Researcher: The target is a cupin domain-containing protein from the Terrabacteria group: MKQKEYFIEHLKLQKHVEGGWYAKTYASDITINDKSIASSIYFLLDDTNFSAYHKLTSDEIWYYHYGSSLHVSMIDLEGTLHDIKIGPNLEEGEVLQYTVPKEWIFASYVETGFSVVGCMVAPGFTYDDFKLYSYPELVERYPQHQSMIRKLTR

The starting binder is a nanobody: QVQLQESGGGLVQPGGSLRLSCAASGFNLYYYYISWVRQAPGEGREWVSYINLMVNQTFYARSVKGRFTIARDNVKNTLYLLMDSLKSDDTAVYYCARQTKPASKLDNVDHWGQGTQVTVSS

Where do they meet?

Modeller: The nanobody's three binding loops, CDR1 to CDR3, cover target strands bearing His82, Tyr98 and Thr99, nearby Pro101, and a helix and loop running from Leu90 to Val95. Numbering is sequential along each chain, not an antibody scheme. All structures and binding effects here are computed rather than measured.

Researcher: What does Met54Gln do in CDR2?

Modeller: It is predicted to stabilize the complex and becomes the working design. Glutamine keeps methionine's contacts with target Tyr98 and Thr99 and adds a hydrogen bond to the Thr99 backbone. A slender side chain with a polar tip probably suits this strand.

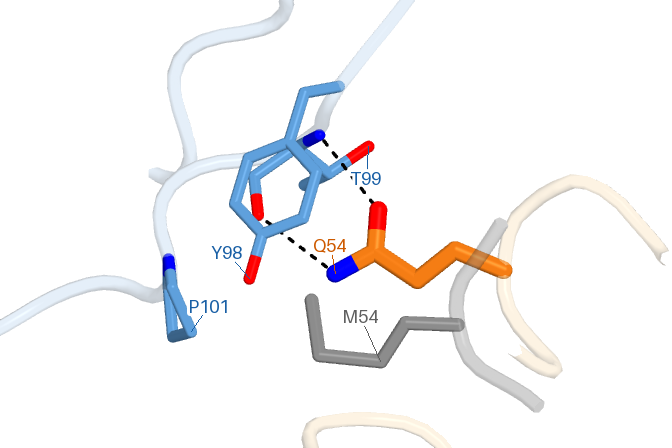
Met54Gln, with the old side chain gray, the new one orange, and target Tyr98, Thr99 and Pro101 blue. Throughout, dashed lines are the polar contacts of just the one model drawn; only those that persist from model to model count as bonds in the text.

Researcher: And Pro102Ala in CDR3?

Modeller: Predicted stability is about the same, so proline stays. Either residue rests against target Gly93. Binder Tyr33, Tyr50 and Thr100 gain hydrogen bonds to the target backbone, but Arg98 loses its salt bridge to target Glu78, and Tyr32 leaves target Trp104. These changes may cancel.

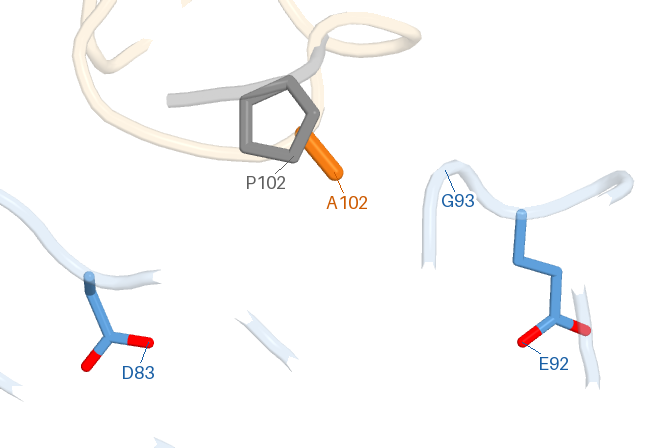
Pro102Ala beside target Asp83, Glu92 and Gly93.

Researcher: What about Pro102Ala/Ala103Pro?

Modeller: This pair is predicted to stabilize the complex, and both mutations are kept. Ala102 still meets target Gly93, whose backbone gains hydrogen bonds from binder Tyr33 and Tyr50. Position 103 makes no lasting contact before or after. Since Pro102Ala alone is neutral, Pro103 makes the difference here, perhaps by shaping CDR3.

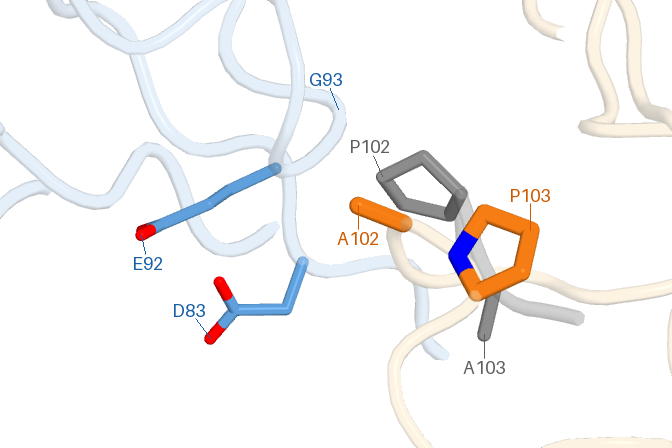
Pro102Ala/Ala103Pro near target Asp83, Glu92 and Gly93.

Researcher: How does Phe59Asn fare in CDR2?

Modeller: It leaves predicted stability essentially unchanged and is not adopted. Phenylalanine lies against target Leu90 and Glu91. Asparagine gives up Leu90 but hydrogen-bonds to the Glu91 backbone, apparently an even trade.

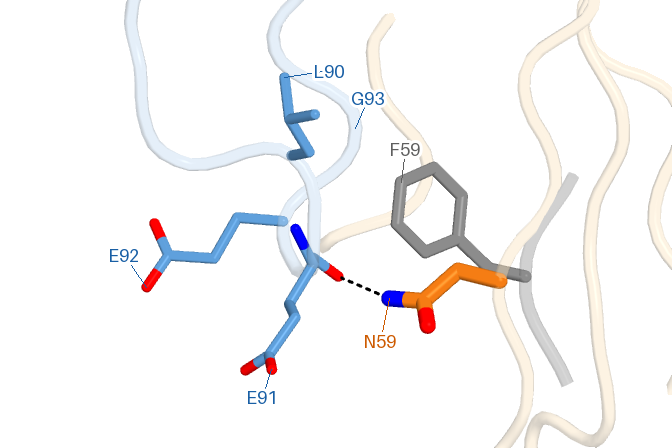
Phe59Asn alongside target Leu90 to Gly93.

Researcher: And Gln54Tyr in the same loop?

Modeller: That is predicted to destabilize the complex greatly, so glutamine stays. Tyrosine preserves the contacts with target Tyr98 and Thr99, hydrogen bond included, and reaches Pro101. However, binder Tyr31 loses target Pro101, and binder Tyr50 loses target Gly93. The bulky ring may gain its contact by displacing other parts of the binder.

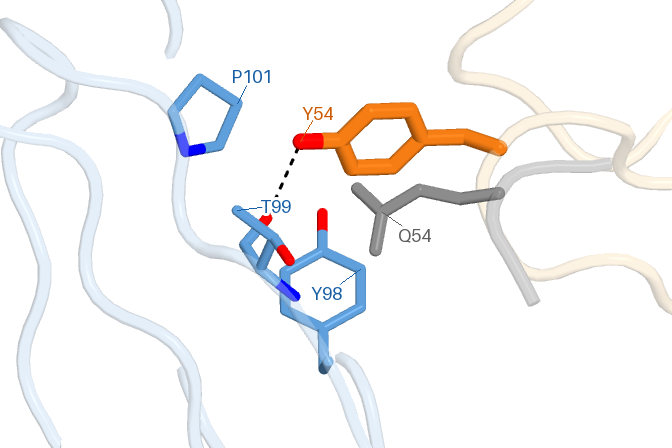
Gln54Tyr with target Tyr98, Thr99 and Pro101.

Researcher: What happens with Tyr31Arg in CDR1?

Modeller: Strong destabilization is predicted, and the working design keeps tyrosine. Both side chains touch target Pro101 and Trp104, so the contacts alone don't explain it. A flat aromatic ring plausibly fits those two rings better than a flexible, charged chain.

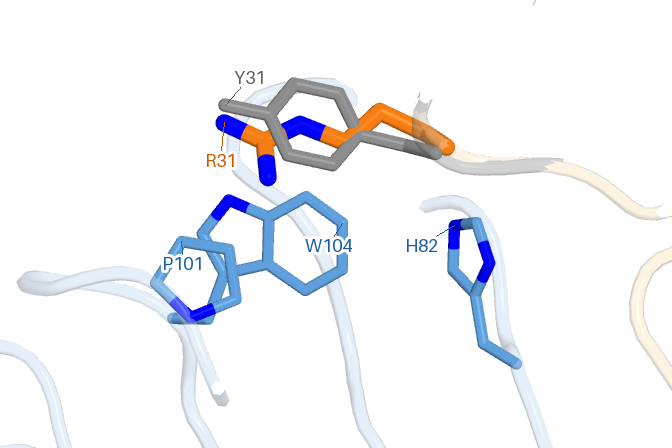
Tyr31Arg near target His82, Pro101 and Trp104.

Researcher: What about Tyr50Asp/Thr100Ser, spanning CDR2 and CDR3?

Modeller: This mutant is predicted to destabilize the complex severely and is set aside. Aspartate loses tyrosine's packing and hydrogen bond at target Gly93, as binder Tyr33 and Ala102 lose their links there. Serine retains threonine's contacts with target Leu81 and His82 but not its backbone hydrogen bond with Asp83. Either mutation could be responsible.

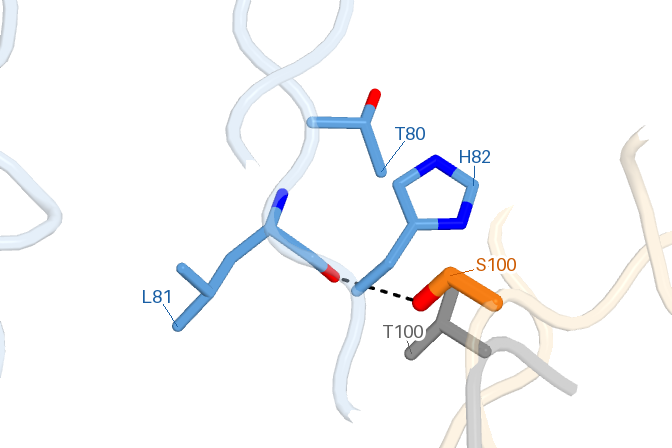
Thr100Ser beside target Thr80, Leu81 and His82.

Researcher: And Tyr32Phe/Gln57Leu, in CDR1 and CDR2?

Modeller: The prediction is neutral, so neither is carried forward. Phenylalanine meets target His82 as tyrosine does. Leucine exchanges glutamine's hydrogen bond to the target Glu94 backbone for nonpolar contact with Leu90, which may compensate.

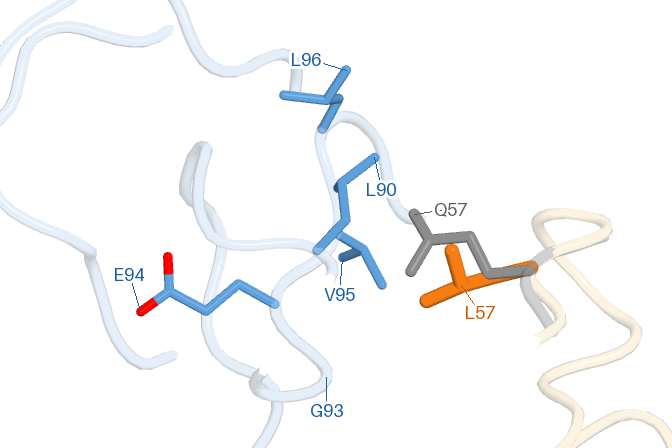
Gln57Leu with target Leu90 and Gly93 to Leu96.

Researcher: How about Tyr31Lys/Tyr50Phe in those loops?

Modeller: Together they are predicted to destabilize the complex, so both tyrosines remain. Lysine reaches target Trp104 but no longer Pro101. Phenylalanine stays against target Gly93 but, lacking the hydroxyl, makes no hydrogen bond there. Both losses could contribute.

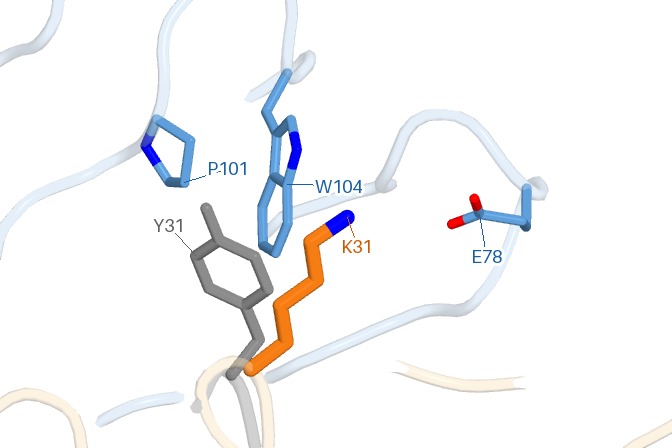
Tyr31Lys near target Glu78, Pro101 and Trp104.

Researcher: What does Ser104Ile do in CDR3?

Modeller: It is predicted to stabilize the complex and joins the working design. Serine has no persistent partner, whereas isoleucine lies against target Glu92 and Gly93 and forms a backbone-to-backbone hydrogen bond with Glu92. Binder Ala102 moves from target Gly93 to Lys85 and pairs with the Asp83 backbone. The larger, branched side chain seems to seat the loop better, although binder Tyr50 loses its hydrogen bond to Gly93.

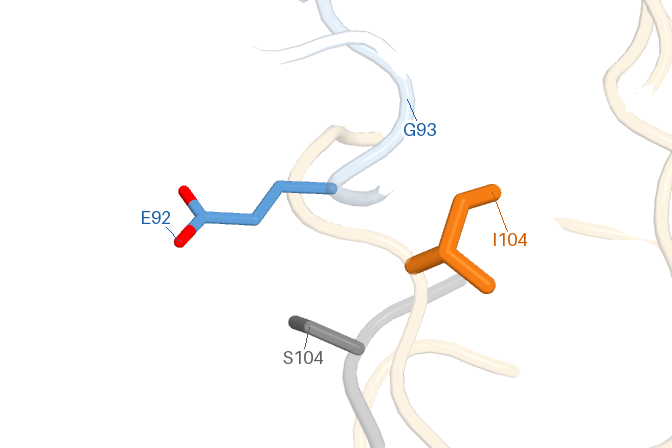
Ser104Ile beside target Glu92 and Gly93.

Researcher: And Ala102Pro, restoring the starting residue?

Modeller: The reversal is predicted to destabilize the complex, so alanine stays. Proline keeps target Lys85 and adds Gly93, but loses the backbone hydrogen bond with Asp83, probably because it has no amide hydrogen to donate. Neither residue makes that bond in the earlier, neutral comparison, suggesting that the cost depends on the surrounding loop.

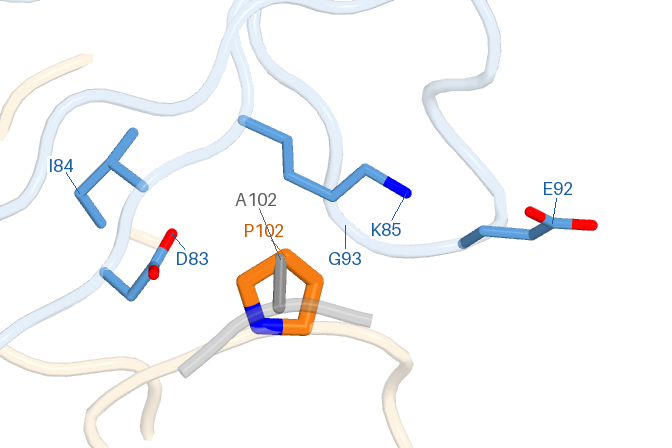
Ala102Pro with target Asp83 to Lys85, Glu92 and Gly93.

Researcher: What about Tyr31Met/Ala102Tyr, in CDR1 and CDR3?

Modeller: A large destabilization is predicted, and neither is kept. Methionine still touches target Pro101 and Trp104. Tyr102 retains alanine's contacts and adds target Ile84 and Glu92 to Glu94, hydrogen-bonding to both glutamates. Those gains don't explain the outcome; losing the ring at 31 or crowding at 102 might.

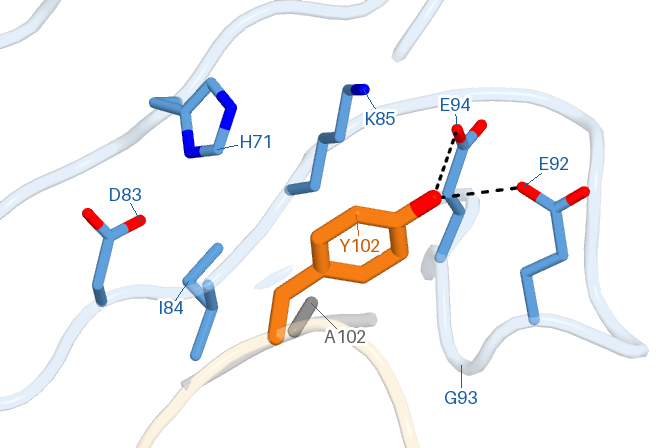
Ala102Tyr among target Asp83 to Lys85 and Glu92 to Glu94.

Researcher: And Tyr32Arg/Thr100His in the same loops?

Modeller: They are predicted to destabilize the complex sharply, so the working design stands. Both original residues lean on target His82, and Thr100 also hydrogen-bonds to the Leu81 and Asp83 backbones. The mutant's placement is too uncertain to describe new contacts or blame either mutation.

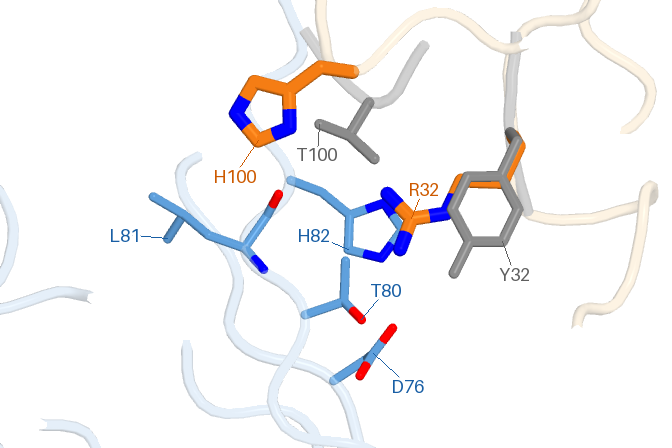
Tyr32Arg/Thr100His laid onto the earlier design's pose, near target Asp76, Thr80, Leu81 and His82.

Researcher: How does Tyr32Asn/Asn52Leu fare, in CDR1 and CDR2?

Modeller: It is predicted to stabilize the complex, and both mutations are retained. Asn32 only grazes target His82, where tyrosine rests more fully, and position 52 just brushes target Val95 and Tyr98 before and after. Binder Pro103 gains contact with target Glu92, while Ile104 leaves target Gly93. Leucine may suit its fairly nonpolar surroundings, but the contacts give no clear explanation, and neither mutation can be credited alone.

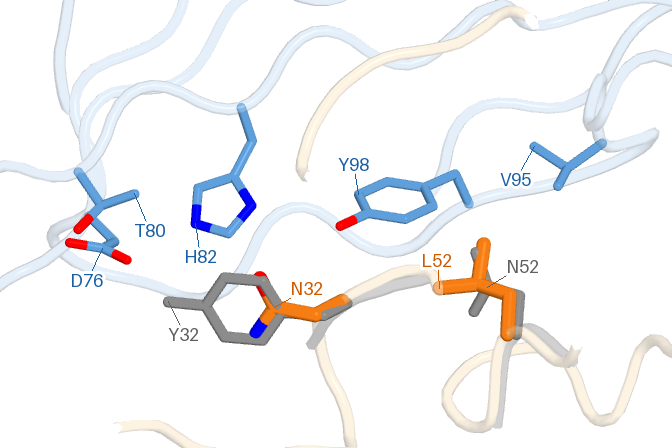
Tyr32Asn/Asn52Leu with target Asp76, Thr80, His82, Val95 and Tyr98.

Researcher: And Leu52Gln/Phe59Asp in CDR2?

Modeller: This mutant is predicted to destabilize the complex and is dropped. Position 52 loses its faint contact with target Val95, and position 59 loses target Leu90 while keeping Glu91. Since Asn59 gives up Leu90 without penalty, aspartate's missing hydrogen bond or its negative charge beside Glu91 may matter, though Gln52 could also be responsible.

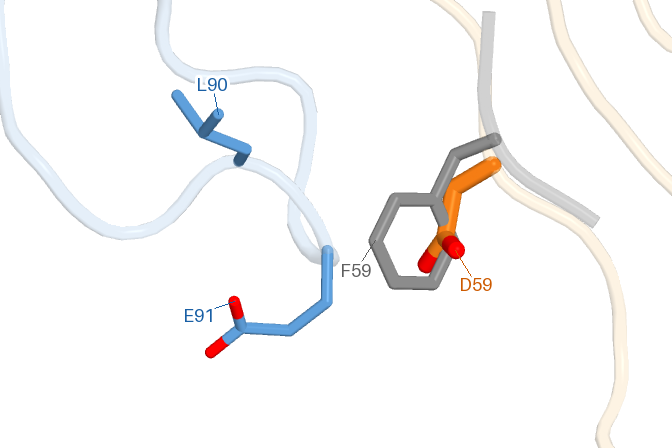
Phe59Asp beside target Leu90 and Glu91.

Researcher: Which design comes out best overall?

Modeller: The one carrying Tyr32Asn/Asn52Leu/Met54Gln/Pro102Ala/Ala103Pro/Ser104Ile, predicted to form a far more stable complex than the start: QVQLQESGGGLVQPGGSLRLSCAASGFNLYYNYISWVRQAPGEGREWVSYILLQVNQTFYARSVKGRFTIARDNVKNTLYLLMDSLKSDDTAVYYCARQTKAPIKLDNVDHWGQGTQVTVSS

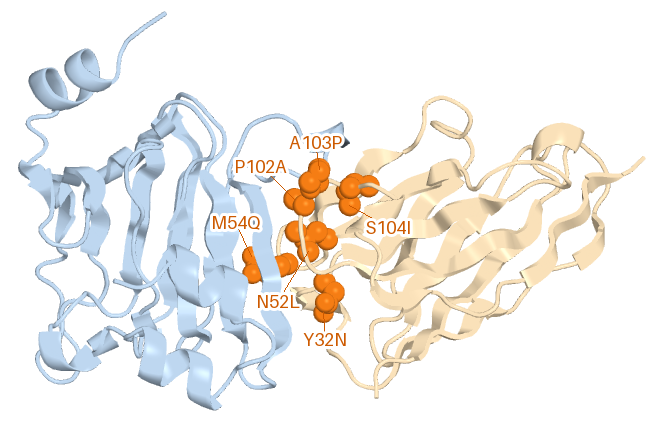
The whole final complex, with the target pale blue, the binder pale orange and side chains that differ from the start as orange spheres.

Researcher: So what does this target want from a binder?

Modeller: The predictions favor hydrogen bonds to its backbone, supported by well-fitted packing. In CDR3, that means Thr100 along target Leu81 to Asp83, a small residue with a free backbone amide at 102, proline at 103, and isoleucine at 104 against target Glu92.

Elsewhere they favor aromatic Tyr31 against target Pro101 and Trp104, Tyr33 and Tyr50 around target Gly93, and slender, polar Gln54 at target Thr99. Asn32 and Leu52 are favored as a pair. Binder positions 57 and 59 appear able to trade hydrogen bonding and packing.

They disfavor a bulky ring at 54, and proline at 102 once that backbone pairs with target Asp83. Every mutant replacing Tyr31 is predicted to destabilize the complex, although only arginine appears alone. Aspartate at 50 or 59, near the target's acidic helix and loop, also warrants caution, on the evidence of paired mutations. Extra contacts alone do not ensure better predicted binding.